The binder covered a largely hydrophobic surface of YbbO, from unclassified Methylococcaceae, made up of β-strands and the helices and loops beside them. All structures and binding outcomes described here were computed, and none was measured.

Target sequence: MSLSKTILITGCSSGIGYITAIELKKRGHNVIATARKPEDVSRLTQEGFTSIQLDLADGQSIQQAVNHAIELTGLIMALLANRALLKI

Starting minibinder, 92 residues: MSIFEFNKYPISKEEAKENLKDLEKLYEEAKKGGKEAVGHFRLFYYLLKNEIKRMYPEYAEEIEDEEKFEKFLKEKFGIAADEIIEFFKKLN

Structure prediction before any mutation:
């Protein structure tokens, strides 16, 4: 049985967010990678990620990113943010 | 970095209670004033509110209005979220 999940990750332009996005994609998950800068979003898209601009300092950006993620995945707006997701 | 999993089906009431506890943890960090913590709180609050609205579409108006949402959470989940909701209102 497939355990593929659709996962949004903040802060994917570099560092631990980027490495985590790569590892989850390798494991077969549908990863929505986010970055604040448009050029980083474009680079993530070229690398094969579903990518969304997200600026955590901007409430409107947050709202737009959530709506965009729903449009791109076609998924119902259910968020499963249980404790297990924070342990990855 | 934060990680959020999207789900194809509405979550259970028990799962929603667990998510509300996670929101409380994010609130405790966010009220300390860090921009990243505040941003993660806002993101999770918005996502969880929409999830609860999907669980109870007949209460969509009550859930949309922050003051009615506070009452809804107390009546449906037995959770006192007044501090969290007042904090969210001040951010907007």
């Amino acid at each position: 049985m497939s355990l593929s999940k659709t996962i949004l990750i903040t802060g994917c332009s570099s560092g631990i967010g980027y490495i985590t996005a790569i590892e989850l994609k390798k494991r077969g998950h549908n990863v929505i990678a986010t970055a604040r800068k448009p050029e980083d979003v474009s680079r993530l898209t070229q690398e094969g990620f579903t990518s969304i601009q997200l600026d955590l300092a901007d409430g409107q950006s947050i709202q737009q990113a959530v709506n965009h993620a729903i449009e791109l995945t076609g998924l119902i707006m259910a968020l499963l943010a249980n404790r297990a997701l924070l342990k990855i | 970095m934060s990680i959020f999993e999207f789900n194809k089906y509405p979550i259970s009431k028990e799962e929603a209670k667990e998510n509300l506890k996670d929101l409380e943890k994010l609130y405790e960090e966010a009220k300390k004033g860090g921009k990243e913590a505040v941003g993660h709180f806002r993101l999770f609050y918005y996502l969880l509110k929409n999830e609860i609205k999907r669980m109870y579409p007949e209460y969509a108006e009550e859930i949309e209005d922050e003051e009615k949402f506070e009452k809804f959470l107390k009546e449906k989940f037995g959770i006192a979220a007044d501090e969290i909701i007042e904090f969210f209102k001040k951010l907007n």

At the start, the binder's N-terminal strand and adjoining loop formed backbone hydrogen bonds with target Thr6, Leu8 and Thr10 on one side and target Ala78 and Leu80 on the other. Its second helix lay against target Ile62, Val66 and Leu79. Each candidate was made from, and compared with, the best design so far, termed the baseline. All mutations were in the binder.

Following Glu5Asn, Gly39Ile and Leu43Trp, the binder was predicted to bind more weakly. Glu5 had formed a salt bridge with target Lys5, Gly39 had grazed target Leu56 and Ile62, and Leu43 had rested on that same isoleucine. The candidate could not be placed reliably. Lost charge pairing or crowding along the helix may have contributed, but the effects were not separable.

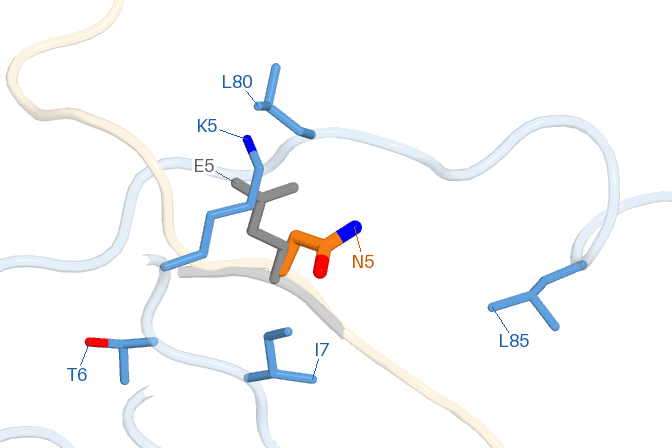
Glu5Asn near target Lys5, Leu80 and Leu85, with the old side chain in gray, the new one in orange and target residues in blue. Throughout, dashed lines are the polar contacts of just the one model drawn; the text goes by what most predictions agree on, which may be fewer bonds.

The Phe4Tyr candidate was modelled as about as good a binder as the baseline and was not adopted. With the added hydroxyl, this strand residue kept its backbone hydrogen bond and packing with target Leu8 but left target Leu79. Elsewhere, binder Leu43 reached target Leu56, while binder His40 lost its hydrogen bond to target Thr10.

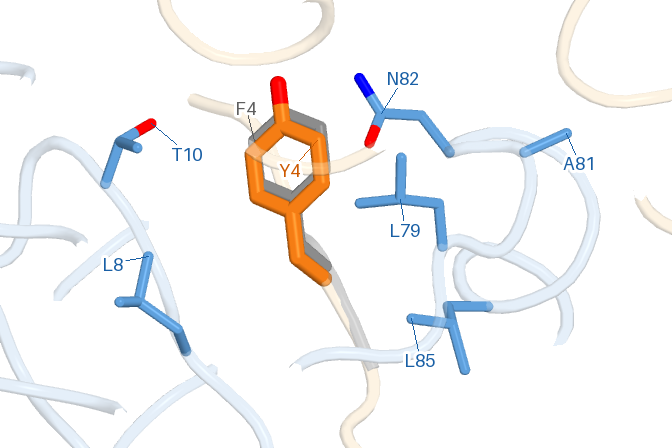
Phe4Tyr with target Leu8, Thr10, Leu79 and Ala81.

With Glu51Lys, predicted binding improved, and this candidate became the baseline. The glutamate, in the second helix, had touched target Ala78 and hydrogen-bonded to the backbone of target Leu79. Lysine kept only the Ala78 contact, so the contacts did not explain why the charge reversal helped.

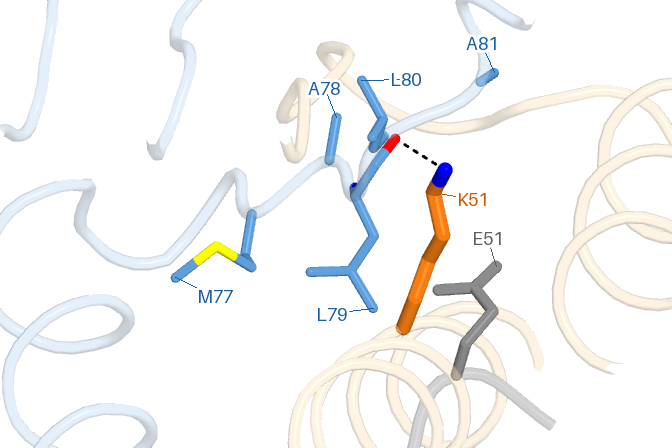
Glu51Lys beside target Met77, Ala78 and Leu79.

After Leu47Asn, the binder was expected to bind more weakly. Leu47 had extended from the second helix onto target Val66 and Leu79, and no dependable pose emerged with asparagine. A polar amide probably suited these aliphatic neighbours poorly, as their side chains cannot replace its hydrogen bonds to water.

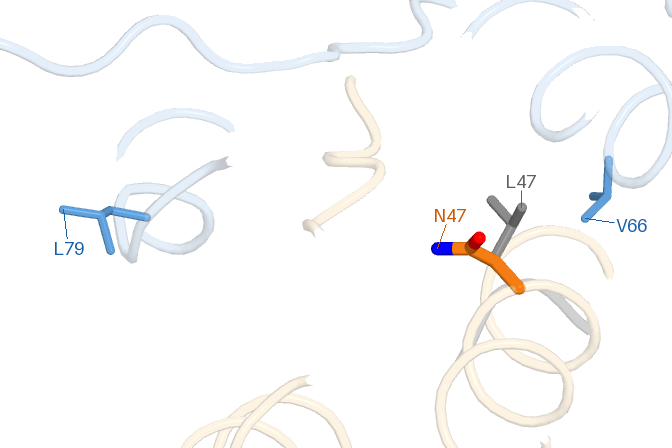
Leu47Asn with target Val66 and Leu79.

The Glu5Trp candidate was predicted to bind about as well as the baseline, which was retained. Glu5 had provided the salt bridge to target Lys5 and a backbone hydrogen bond to target Leu80, whereas tryptophan, in a shifted pose, only brushed target Met77. The salt bridge therefore appeared dispensable in this setting.

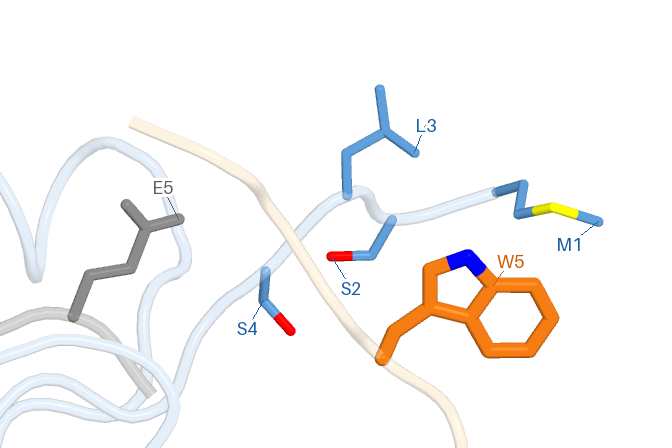
Glu5Trp, with the old binder laid onto the new pose, near target Met1, Ser2, Leu3 and Ser4.

With Leu43Arg, computed binding became far worse. Leucine had lain against target Ile62, and the arginine candidate had no trustworthy pose. The likely difficulty was fitting a long, charged side chain against a nonpolar patch.

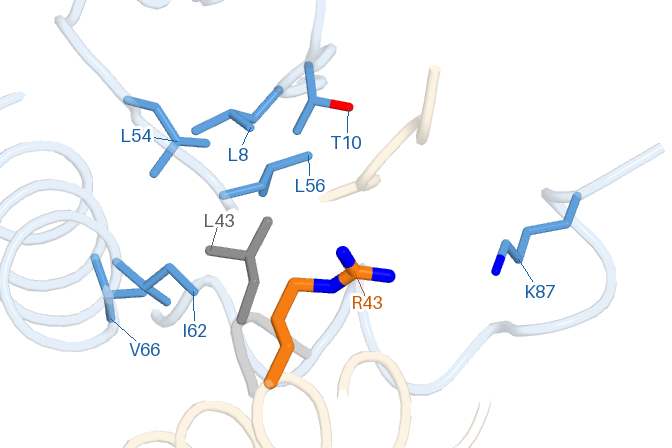
Leu43Arg among target Leu8, Leu54, Leu56, Ile62 and Val66.

Following Leu43Met, the binder was predicted to hold the target more weakly. Methionine kept the contact with target Ile62 and also reached target Leu8, Leu54 and Val66. Wider hydrophobic contact was thus not enough, perhaps because the branched, less flexible leucine fitted better and cost less to hold in place.

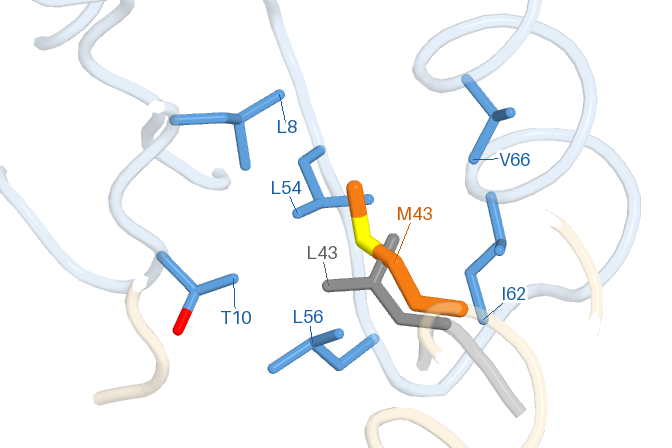
Leu43Met among target Leu8, Leu54, Ile62 and Val66.

The candidate combining Phe4Tyr, Asn19Leu and Tyr46Leu was modelled as a better binder and became the baseline. In a shifted pose, Tyr4 stayed paired with target Leu8, and Leu19, in the first helix, made no persistent contact. Leu46 touched only target Val66, where tyrosine had also covered target Ile62 and Gln63. Binder Asn7 gained packing against target Lys5 and Thr6 and a hydrogen bond to the latter's backbone, while binder His40 lost its bond to target Thr10. No single mutation could be credited, although Phe4Tyr alone had earlier been neutral.

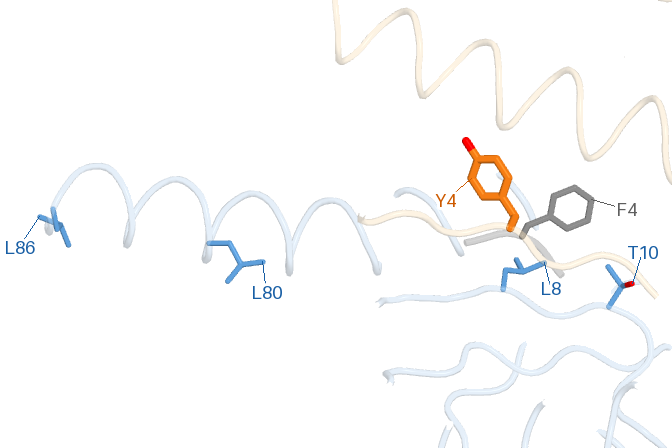
Phe4Tyr with target Leu8, Thr10, Leu80 and Leu86.

With Tyr4Met, Arg42Trp and Asn50Leu, predicted binding worsened. On the helix, Trp42 added target Gly59 to the existing Ile62 contact, and Leu50 met target Ile70 as asparagine had. The pose shifted, however: position 4 lost target Leu8, binder Ser2 its backbone pairing with target Thr10, and binder Ile3 its packing against target Ile9. Loosening of the strand may have outweighed the added helix contact.

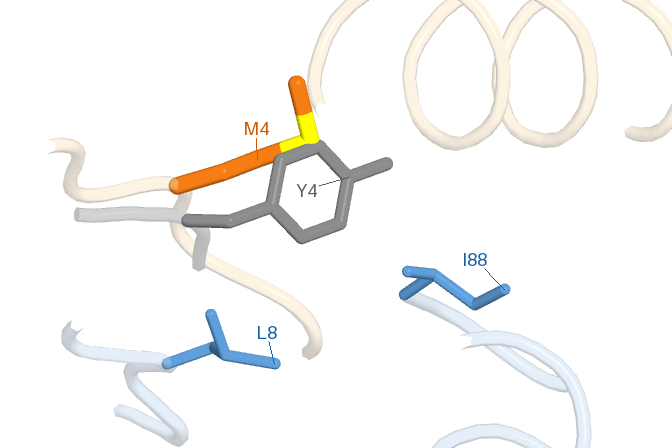
Tyr4Met with target Leu8 and Ile88.

After Asn7Ile, the binder was computed to bind more weakly. This loop asparagine had packed against target Lys5 and Thr6 and hydrogen-bonded to the threonine's backbone and side chain. Isoleucine, whose side chain cannot form such bonds, settled against target Ala78 in a shifted pose, suggesting that the polar contacts had been useful.

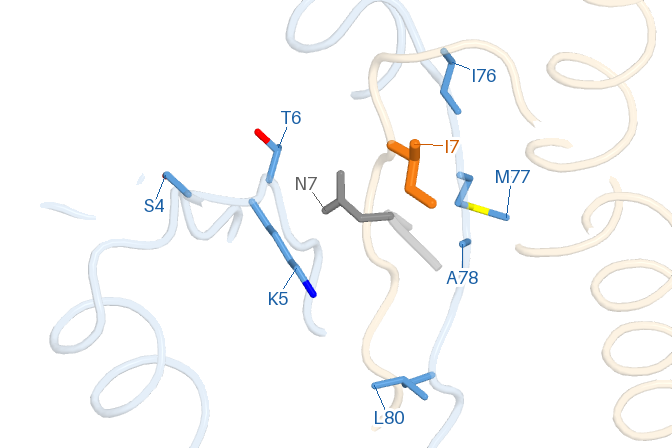
Asn7Ile near target Lys5, Thr6 and Ala78.

The candidate carrying Tyr4Phe, Tyr9Arg and His40Asn was a worse predicted binder than the baseline. Phe4 kept target Leu8 and added target Ala81, but Arg9 lost the tyrosine's contact with target Met77, and Asn40 scarcely reached target Leu56, where histidine had packed. The pose shifted and binder Asn7 lost contacts with target Lys5 and Thr6. New packing elsewhere against target Met77 and Leu79 apparently did not compensate.

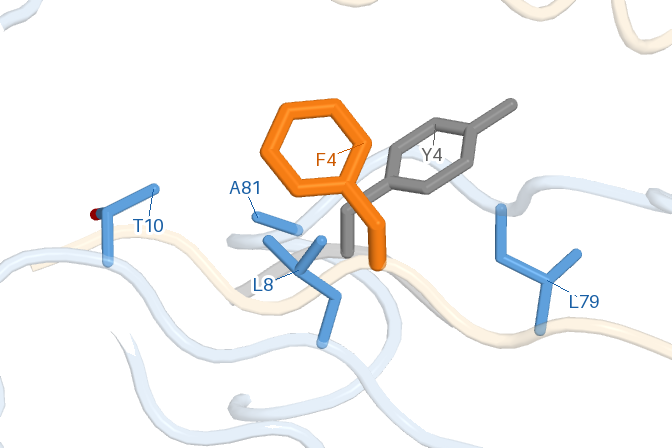
Tyr4Phe with target Leu8, Thr10, Leu79 and Ala81.

With Tyr9Val, predicted binding became far better, and the candidate was taken as the baseline. This loop position moved from target Met77 to target Ile76, and the binder's strand changed partners as the pose shifted. Binder Ser2 left target Thr10 to pair with target Ala81, while binder Tyr4 and Phe6 paired with target Leu79 and Met77, respectively. Binder Met1 left target Ile9 and gained target Leu80 and Asn82. The small, branched valine plausibly suited its isoleucine neighbour, but the gain may have owed more to the new strand pairing.

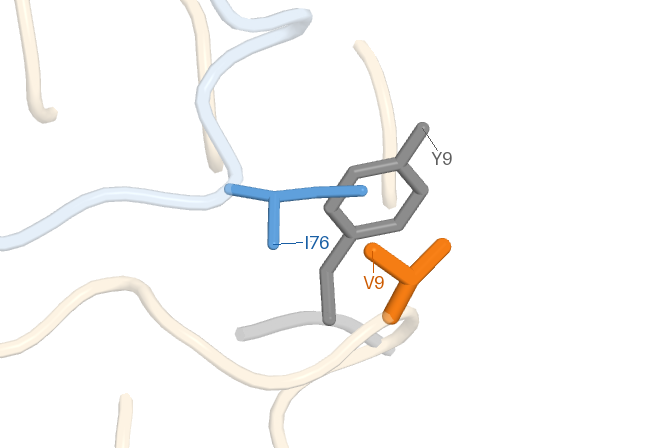
Tyr9Val beside target Ile76, with the old binder laid onto the new pose.

Following Ile3Leu, Tyr4Phe and Leu46Ile, the binder was expected to bind far more weakly. Position 3 moved from target Ala78 and Leu80 to target Ile7, position 4 lost target Leu79, and position 46 kept target Val66 but not Gln63. Backbone pairing with target Ala81 and Met77 also disappeared. Together, these chemically conservative mutations seemed enough to unseat the strand, though their individual shares were unknown.

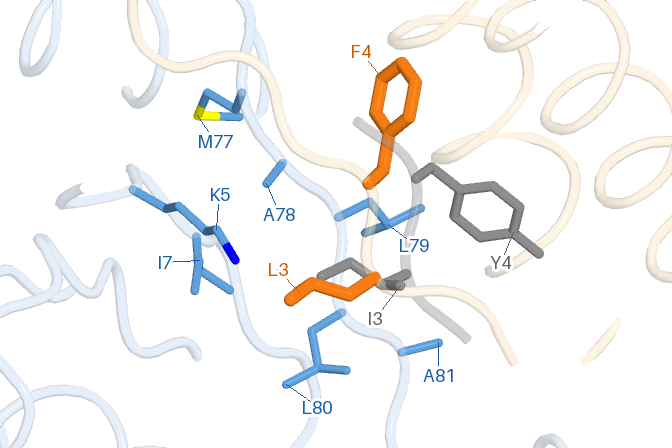
Tyr4Phe and Ile3Leu near target Ile7, Ala78, Leu79 and Leu80.

The Leu47Gln candidate was modelled as a far worse binder than the baseline. Leucine had rested on target Val66, and with glutamine the binder's placement was uncertain. As with asparagine earlier, an amide appeared to be a poor match for this hydrophobic site.

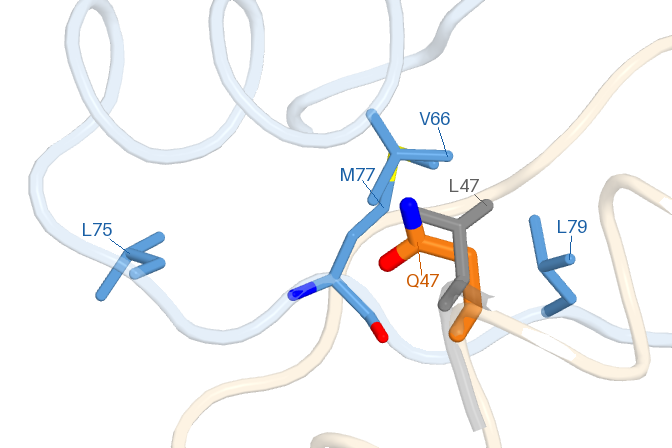
Leu47Gln among target Val66, Leu75, Met77 and Leu79.

With Ile3Gln, predicted binding fell sharply. Isoleucine had packed against target Ala78 and Leu80, whereas glutamine found no lasting partner and the binder took a different pose. Isoleucine is both nonpolar and β-branched, a shape that favors strands, and either property may have mattered.

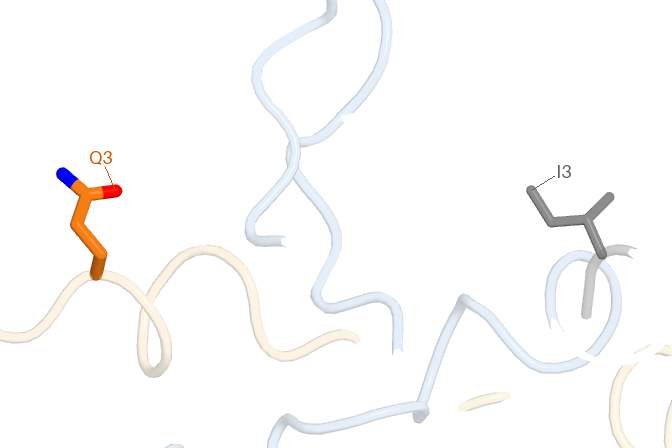
Ile3Gln, with the old binder laid onto the new pose and no target residue near enough to be drawn.

After Leu46Phe, the binder was computed to bind far more weakly. The ring added target Ile62 to leucine's contacts with target Gln63 and Val66. The pose shifted, however, separating binder Met1 from target Leu80 and Asn82 and breaking the bond from binder Ser2 to target Ala81. An aromatic residue had been accommodated here in the starting design, but its bulk may have conflicted with the newer strand pairing.

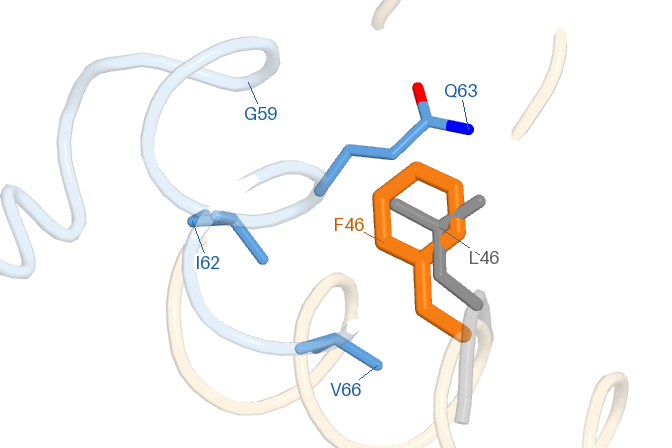
Leu46Phe against target Gly59, Ile62, Gln63 and Val66.

The Met1Trp candidate was a far worse predicted binder than the baseline. Methionine had nestled among target Thr20, Leu80, Ala81 and Asn82, while tryptophan lay on target Ile16 and Gly17. The strand returned to earlier partners, with binder Ser2 on target Thr10 and binder Ile3 on target Ile9. The rigid indole probably did not fit the methionine's site.

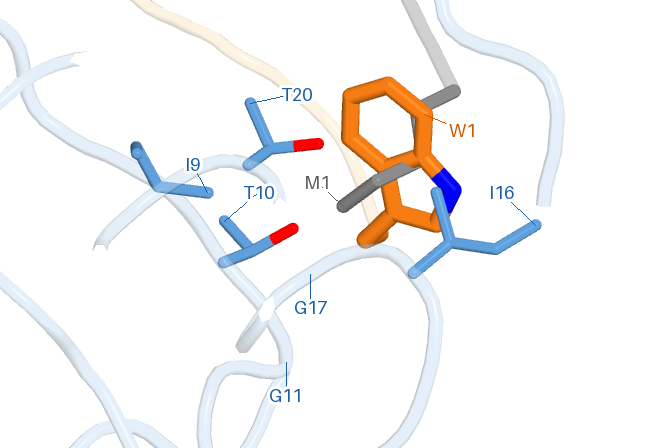
Met1Trp, with the old binder laid onto the new pose, near target Ile9, Thr10, Ile16, Gly17 and Thr20.

With Met1Val, modelled binding became far worse. Valine also moved to target Ile16 and Gly17, and the strand lost its backbone bond to target Ala81 and its packing against target Ala78 and Leu79. Since both a larger and a smaller hydrophobic residue fared poorly, methionine's length and flexibility seemed to matter.

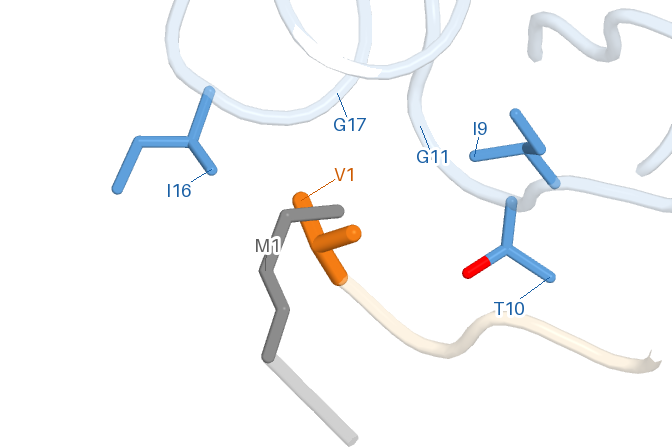
Met1Val, with the old binder laid onto the new pose, near target Ile9, Thr10, Ile16 and Gly17.

The best design overall was the Tyr9Val candidate, which also carried Phe4Tyr, Asn19Leu, Tyr46Leu and Glu51Lys. It was predicted to bind far better than the starting design, and its interface was modelled with confidence.

Final sequence: MSIYEFNKVPISKEEAKELLKDLEKLYEEAKKGGKEAVGHFRLFYLLLKNKIKRMYPEYAEEIEDEEKFEKFLKEKFGIAADEIIEFFKKLN

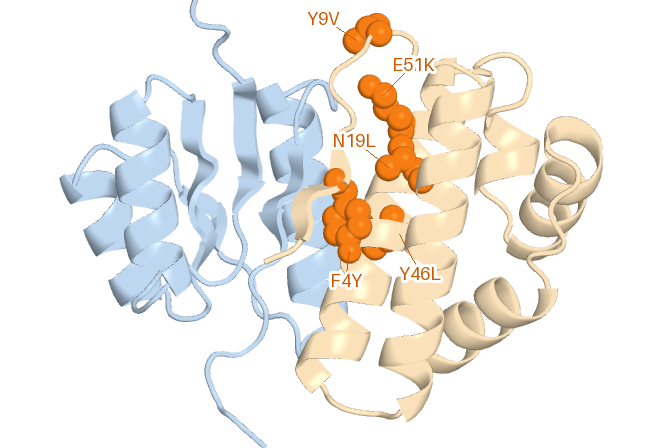
The final complex, with the target in pale blue, the binder in pale orange and side chains that differ from the start as orange spheres.

Taken together, the predictions favored a binder whose residues 2, 4 and 6 paired through the backbone with target Ala81, Leu79 and Met77. That arrangement fared best with flexible methionine at binder position 1, isoleucine at 3 against target Ala78 and Leu80, and compact valine at 9 against target Ile76. Along the second helix, they favored leucines at 43, 46 and 47 over the patch around target Ile62 and Val66. Lysine was preferred to glutamate at 51, for unclear reasons, while binder Tyr4, Leu19 and Leu46 had entered only as a group.

The changes to avoid were polar or charged residues at binder positions 3, 43 and 47, methionine at 43, phenylalanine at 46, and tryptophan or valine at 1. Extra side-chain contact did not by itself improve predicted binding, and it was a poor trade when the strand lost its pairing with the target.